The starting design is a 66-residue helical minibinder set against the thiol:disulfide interchange protein DsbA from Halarcobacter ebronensis.

Target sequence: MMLKRKVGALLITAVALLGADFQEGVNYTKLDQPLNVEKNTIVKVFSFTCPFCYKYDKAVTEPVITQVLKDKPEASFEVWHLYSKGKYGQQGSNLMAVARARDIKAGITSVFDKHGLLKKMKFTYYKAYHDKNQRWDSGEDDFYKAGFEILGISSKADFEKEVASPEVQELLKRWEPAYPIAKIQGIPAFVVNGKYLLKTQAIKSRDYMVELVEYLLKK

Starting binder: FDLQKFMEDLRKIAEAAKNEPPGIKEAVFFYLMNEGRRAVMEEGLTEEEKEELDKFMHDLLNFLEN

The two are predicted to dock like this:
């Protein structure tokens, strides 16, 4: 009884603060250094080791962004893997960047495309880490095994050559600001128009997040 | 900060919300996720405590979804 009343009061208080007008410092902050991205770009920073990123990507990210892109077709959405989180953070970024570079070359524009290597790679490693509790204690080759299967790569040398390609290196360089962004409020982090970092702590529903992203796209 | 009490309080909230209408479950889903994230970032947890909370939050949010 008392706990249920406290829960109800807390939820009501959070909801009451989130009206139709969004406020800097409450719903978003402005980055000190704007990202070097095109206008109308939405960036999500994630790591495969982040449980909140996993929950967002299972239940929040796609329905929200799909609606935003439907409402504002000039917008674009990118996902940037944080190389610095976890034992295999850089290796995860290498796999994700190879997968994304191949998807781009194949004309797969959406990161939500069910035929995309990036989507397969991301959810394979989310599941391995969070659902199966894999930590790849045998080493880097153990970590790469699932990723190489997805990519059809049979040797680490071939993988390292592809990582070194201009296309993959360009993506890895593009994702470098994921690190300073993550230091501000942690991850998942969403940046709109290269300037506006969402305060995900203030998001109360999928519809609310759609409205916030669209508001920030118009700024 | 008492991590065990924090996790037990969140469990009770998820249990109380389990059979509520979809709109209330959605609001509780975001609340629990935001509280878990805040605690990981702001409560000065050890790395072991962060891992424990991460695993707990993963299971808790799965429970609420089902």
């Amino acid at each position: 009884m008392m706990l249920k009343r406290k829960v109800g009061a807390l939820l009501i208080t959070a909801v009451a603060l989130l009206g139709a007008d969004f406020q800097e410092g409450v719903n978003y902050t402005k980055l000190d250094q704007p990202l070097n991205v095109e206008k109308n770009t939405i960036v999500k920073v994630f790591s495969f080791t982040c449980p909140f990123c996993y929950k967002y990507d299972k239940a929040v990210t796609e329905p929200v962004i799909t609606q935003v892109l439907k409402d504002k077709p000039e917008a674009s959405f990118e996902v940037w893997h944080l190389y610095s989180k976890g034992k295999y953070g850089q290796q995860g970024s290498n796999l994700m960047a190879v997968a994304r570079a191949r998807d781009i070359k194949a004309g797969i524009t959406s990161v939500f495309d069910k035929h995309g290597l990036l989507k397969k790679m991301k959810f394979t490693y989310y599941k391995a880490y969070h659902d199966k509790n894999q930590r790849w204690d045998s080493g880097e080759d153990d970590f790469y095994k699932a990723g190489f299967e997805i990519l059809g790569i049979s040797s680490k040398a071939d993988f390292e050559k592809e990582v070194a390609s201009p296309e993959v290196q360009e993506l890895l360089k593009r994702w470098e600001p994921a690190y300073p962004i993550a230091k501000i409020q942690g991850i998942p982090a969403f940046v709109v128009n290269g300037k506006y970092l969402l305060k995900t702590q203030a998001i109360k529903s999928r519809d609310y997040m759609v409205e916030l992203v669209e508001y920030l796209l118009k700024k | 900060f008492d991590l065990q009490k924090f996790m037990e309080d969140l469990r009770k909230i998820a249990e109380a919300a389990k059979n509520e209408p979809p709109g209330i479950k959605e609001a509780v889903f975001f609340y629990l996720m935001n509280e878990g994230r805040r605690a990981v970032m702001e409560e000065g947890l050890t790395e072991e405590e962060k891992e424990e909370l991460d695993k707990f939050m993963h299971d808790l949010l799965n429970f609420l979804e089902n």

The binder's second helix lies across the target's Phe52, Tyr56 and Val60, reaching the Gln185–Pro188 loop and the Thr200–Arg206 stretch. Its third helix meets the target's Pro51, Phe52, Tyr54, Lys55, His130, Asp131 and Arg135. All structures here are computed, as is every verdict on whether binding rises, falls or holds; nothing is measured. Each mutant is made from the baseline, the best design so far, and compared with it. Mutations always refer to the binder.

Gly36, in the second helix, only grazes the target's Phe52. Is G36Y predicted to be affinity-enhancing, affinity-reducing or affinity-neutral?

Result: Strongly affinity-reducing. The tyrosine reaches the target's Pro51 and Phe52, but the binder's Arg37 leaves Phe52 and its Glu51 loses a salt bridge to target Arg135. The ring probably crowds a close approach that glycine allows.

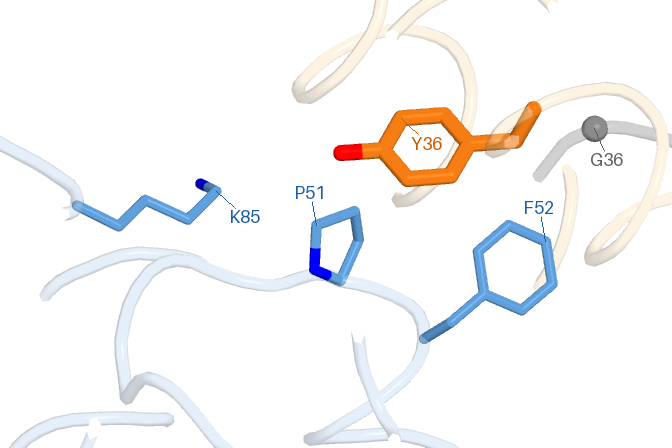
G36Y near the target's Pro51, Phe52 and Lys85, with the old residue gray, the new one orange and target residues blue. Throughout, dashed lines are the polar contacts of just the one model drawn; the discussion ignores those that don't recur across predictions.

The binder's Phe29 rests on target Lys55, and its Phe30 nestles among target Val60, Ile203, Lys204 and Ser205. Any predicted binding penalty from F29Y with F30W?

Result: Yes, a large one. Trp30 keeps the same partners, but Tyr29 hardly reaches Lys55, and the binder's Glu26 loses its hold on target Ser205 and the Arg206 backbone. Extra bulk may be responsible, though neither mutation is isolated.

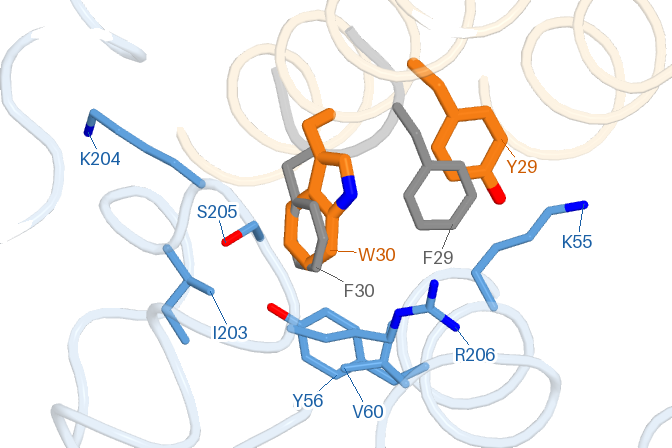
F29Y and F30W with the target's Lys55, Val60 and Ile203–Arg206.

Asp54, in the third helix, lies against the target's Pro51. Should we expect D54L to leave binding intact, or change it?

Result: Leave it about intact, in the model. Leucine touches the target's Pro51 and Phe52, while the salt bridge from binder Glu51 to target Arg135 disappears. Gain and loss may cancel, and the baseline stays.

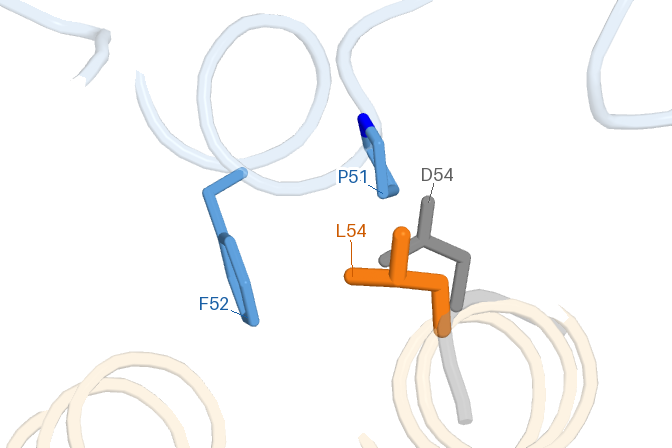
D54L beside the target's Pro51 and Phe52.

The binder's Glu26 touches target Ser205 and holds Arg206 by a salt bridge and a backbone hydrogen bond; its Val40 brushes target Phe52. How would you categorise the predicted effect of E26Y with V40D?

Result: Strongly affinity-reducing. The mutant cannot be placed reliably on the target. Losing the charge pair or putting a carboxylate beside an aromatic ring could each be costly.

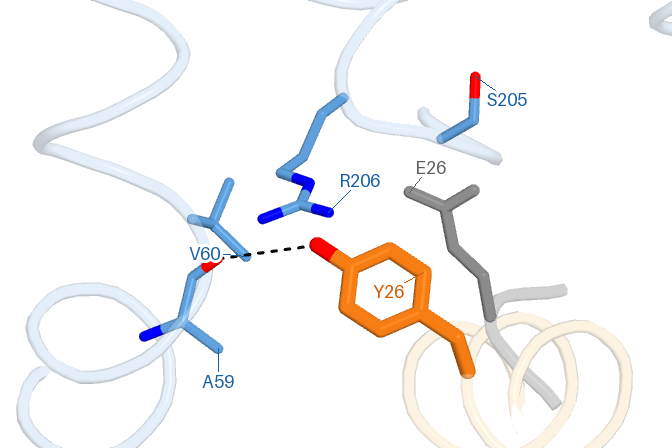
E26Y with the target's Val60, Ser205 and Arg206.

Ala16, in the first helix, has no lasting target contact, while the binder's Asn34 hydrogen-bonds to the backbone of target Gln201 and Ile203. Do A16I and N34T together carry a predicted penalty?

Result: Yes, a clear one. Ile16 stays off the interface, and Thr34 touches Gln201 without either hydrogen bond. Threonine may be too short to reach, although an effect of Ile16 on the fold cannot be excluded.

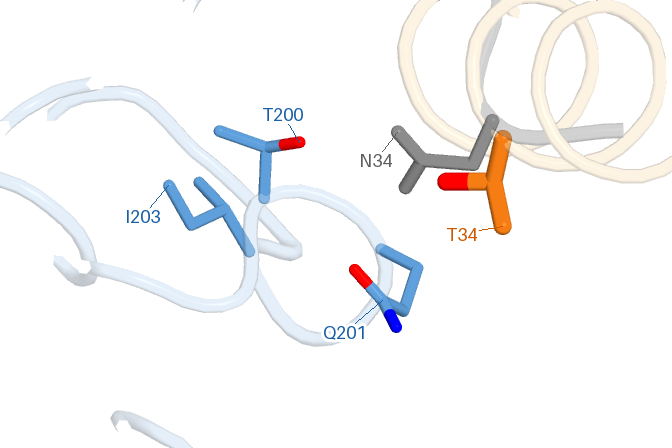
N34T beside the target's Thr200, Gln201 and Ile203.

In the third helix, Leu61 leans on the target's Lys55 and Asn62 hydrogen-bonds to it. Should we expect L61Y with N62L to change binding?

Result: Yes, the prediction is much worse. Tyr61 stays on that lysine, but Leu62 makes no lasting contact, and the binder's Met33 and Met57 both leave target Phe52. The lost hydrogen bond and loosened nonpolar packing probably both matter.

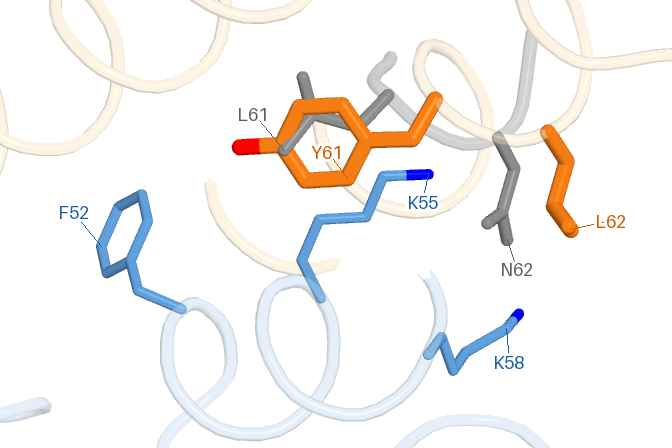
L61Y and N62L with the target's Phe52, Lys55 and Lys58.

The binder's Val28 has no regular partner on the target, while its Phe30 sits between target Val60 and Ile203–Ser205. Are V28I and F30L together predicted to enhance, reduce or preserve affinity?

Result: Reduce it sharply. Ile28 just skims the target's Leu11. Leu30 touches target Tyr56, Ile203 and Ser205 but misses Val60 and Lys204, suggesting a poorer fit than the ring gives.

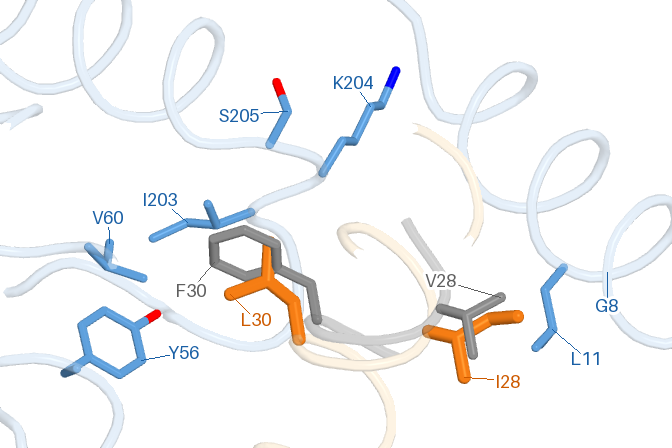
V28I and F30L with the target's Leu11, Tyr56, Val60 and Ile203–Ser205.

With the binder's Phe30 in that same pocket and its Asn62 bonded to target Lys55, is there a predicted penalty from F30H with N62W?

Result: Yes, a heavy one, and no trustworthy binding mode emerges. A smaller, more polar ring may suit the pocket badly, and tryptophan may disrupt the lysine contact, but their effects cannot be separated.

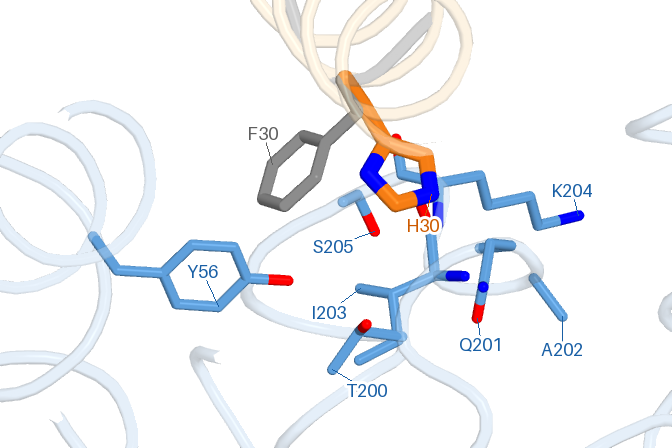
F30H, with the mutant laid onto the baseline's pose, near the target's Tyr56 and Thr200–Ser205.

Arg37, in the second helix, lies against the target's Phe52, Ile187 and Pro188, hydrogen-bonding to Thr200 and to the backbone of Gln185, Gly186 and Pro188. Should we expect R37M to leave binding intact, or change it?

Result: Change it for the better, by prediction, and R37M joins the baseline. Methionine fits against the target's Phe52, Pro188 and Thr200, and the binder's Arg38 now touches target Gln201. Arginine's hydrogen bonds may not repay the cost of removing its charge from water in this partly nonpolar site.

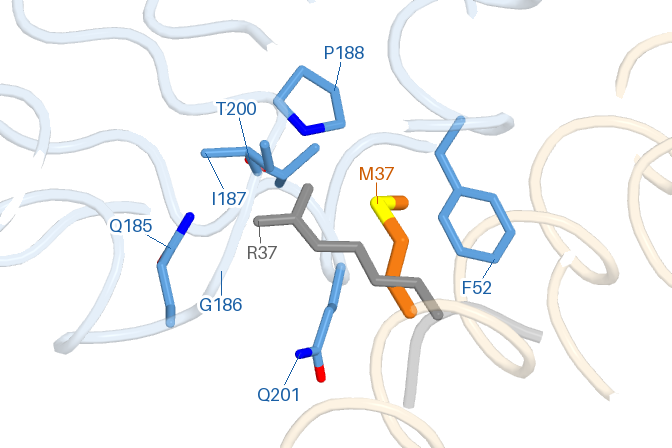
R37M among the target's Phe52, Gln185–Pro188 and Thr200.

In this baseline, the binder's Phe30 touches target Val60 and Ile203–Arg206. Which category does the model give F30L alone?

Result: Strongly affinity-reducing. Leucine keeps only Lys204 and Ser205, and a new salt bridge from binder Asp54 to target Lys85 does not compensate. Being hydrophobic seems insufficient here without the ring's shape and reach.

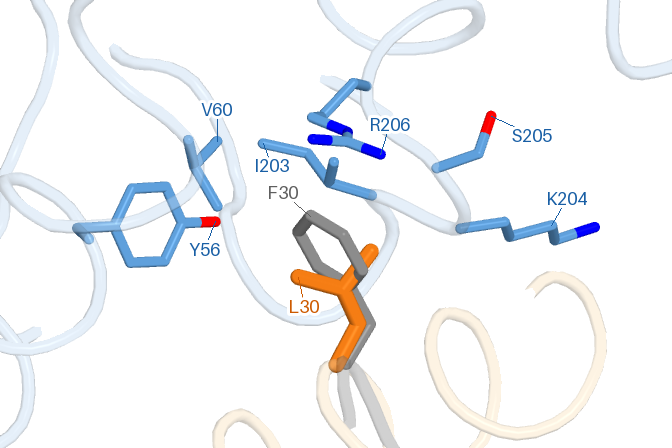
F30L with the target's Tyr56, Val60 and Ile203–Arg206.

Any predicted penalty from F30Q, which puts an amide where the binder's ring meets target Val60 and Ile203–Arg206?

Result: Yes, a large one. Glutamine hydrogen-bonds to the Ile203 backbone but gives up the ring's packing, and the binder's Glu26 slips from target Ser205 and the Arg206 backbone. Polar bonding appears a poor substitute for filling the pocket.

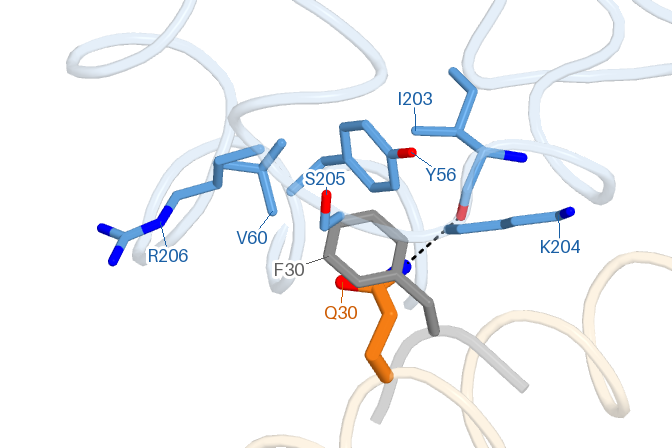
F30Q with the target's Tyr56, Val60 and Ile203–Arg206.

The binder's Asn34 bonds to the backbone of target Gln201 and Ile203, and its Arg38 touches Gln201. Should we expect binding to stay intact with N34L and R38E?

Result: No, it is predicted to weaken greatly, with no dependable placement of the binder. Leucine's side chain cannot form asparagine's hydrogen bonds, but the charge reversal could also contribute.

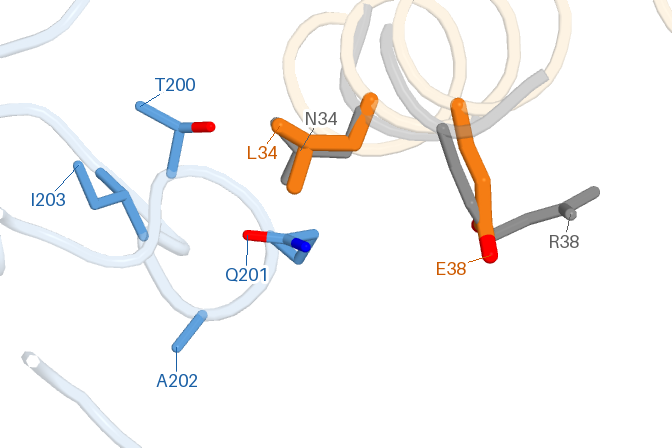
N34L and R38E beside the target's Thr200–Ile203.

Met33, in the second helix, sits against the target's Phe52 and Tyr56. How would you categorise M33W's predicted effect on affinity?

Result: Strongly reducing. Tryptophan keeps both partners, adds target Pro188 and Thr200, and hydrogen-bonds to the Phe52 backbone. Yet binder Arg38 leaves target Gln201, and binder His58 leaves target His130. The bulky ring may gain local contacts by unseating others.

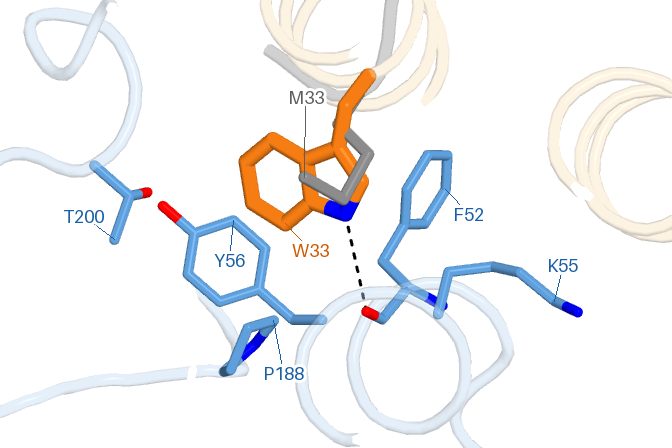
M33W among the target's Phe52, Tyr56, Pro188 and Thr200.

Ile13, in the first helix, faintly touches target Leu3 and Val7, while the binder's Phe30 occupies the pocket beside target Val60. Any predicted cost to I13L with F30A?

Result: Yes, a large one. Neither new residue holds a target contact, the binder shifts, and its Glu26 and Asn34 lose their bonds to the backbone of target Arg206 and Gln201, respectively. The emptied pocket is the likelier cause, given the single mutants at position 30.

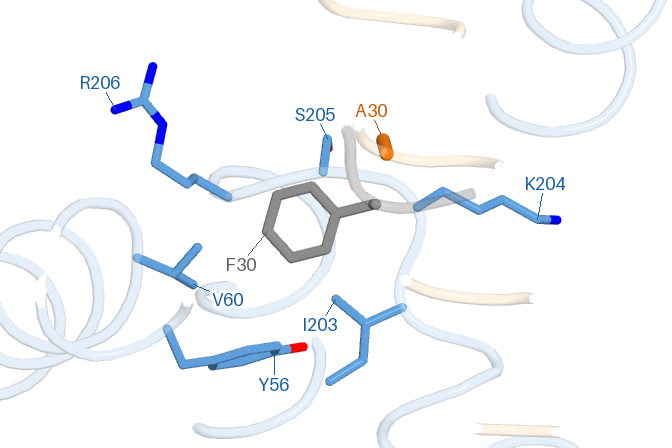
F30A with the target's Tyr56, Val60 and Ile203–Arg206.

Met41, late in the second helix, rests on the target's Gln185 and Gly186. Should we expect M41H to preserve binding, or change it?

Result: Change it, for a predicted improvement, and M41H is carried forward. Histidine keeps those contacts, adds target Ile184, and hydrogen-bonds to the Ile184 and Gly186 backbone. This loop probably suits a side chain that can both pack and bond.

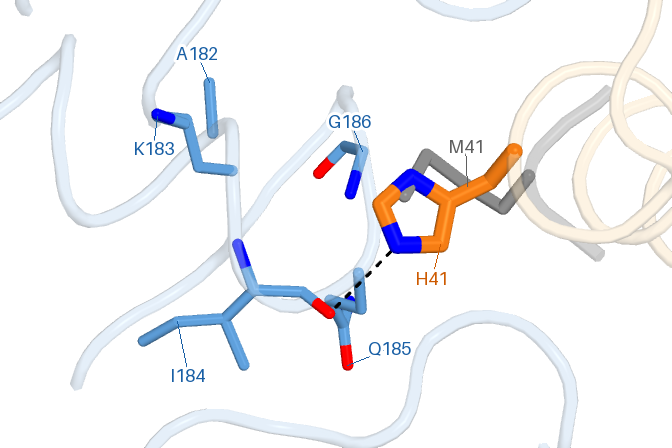
M41H against the target's Ala182–Gly186.

The binder's Phe29 rests on target Lys55; its Asp54 touches target Pro51 and, in this baseline, forms a salt bridge with Lys85. Are F29S and D54E together predicted to enhance, reduce or preserve affinity?

Result: Enhance it, and both join the baseline. Glu54 keeps aspartate's partners, while Ser29 scarcely reaches target Lys55. The binder's Met33 now touches that lysine, and its Asn62 switches from it to target Lys58. Extra room or glutamate's longer reach might help, but the contacts do not settle which.

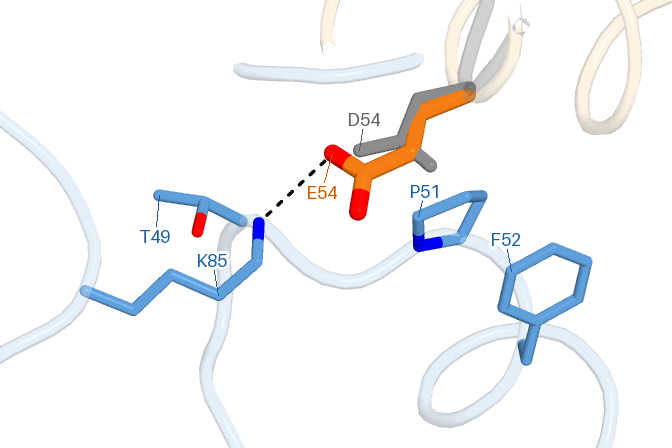
D54E with the target's Pro51, Phe52 and Lys85.

The best design overall carries F29S, R37M, M41H and D54E. It is predicted to bind far better than the start, with a confidently modelled interface.

Final binder: FDLQKFMEDLRKIAEAAKNEPPGIKEAVSFYLMNEGMRAVHEEGLTEEEKEELEKFMHDLLNFLEN

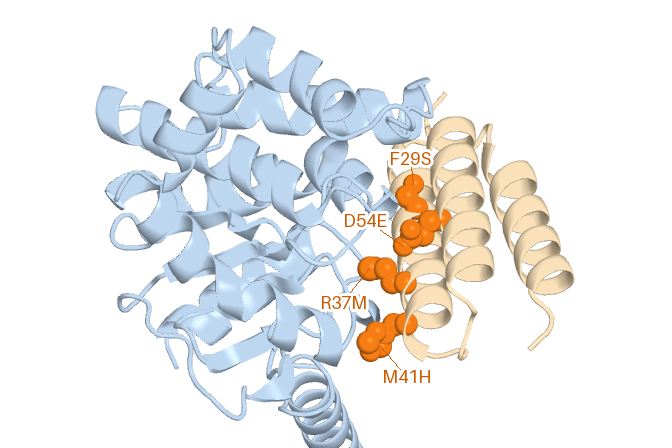
The whole final complex, with the target pale blue, the binder pale orange and side chains that differ from the start as orange spheres.

For this target, the predictions favor a snug nonpolar centre on the binder's second helix. Phenylalanine at position 30 fills the pocket formed by target Tyr56, Val60 and Ile203–Arg206; every mutant replacing it fares much worse. Flexible methionines at 33 and 37 suit the surface around target Phe52.

Around that centre, they favor polar groups matched to the target: histidine at 41 for the Ile184–Gly186 backbone and, on evidence from paired mutations only, asparagine at 34 for the Gln201 and Ile203 backbone and glutamate at 26 for Arg206. In the third helix, the best model pairs Glu51 with target Arg135, Glu54 with Lys85, His58 with His130 and Asp131, and Glu65 with Lys55, though these contacts are not individually shown to be needed. Position 54 also tolerates leucine, and 29 need not be aromatic.

The predictions disfavor bulky rings at 33 and 36, arginine at 37 where methionine can serve, and new local contacts that come at the expense of the binder's wider fit.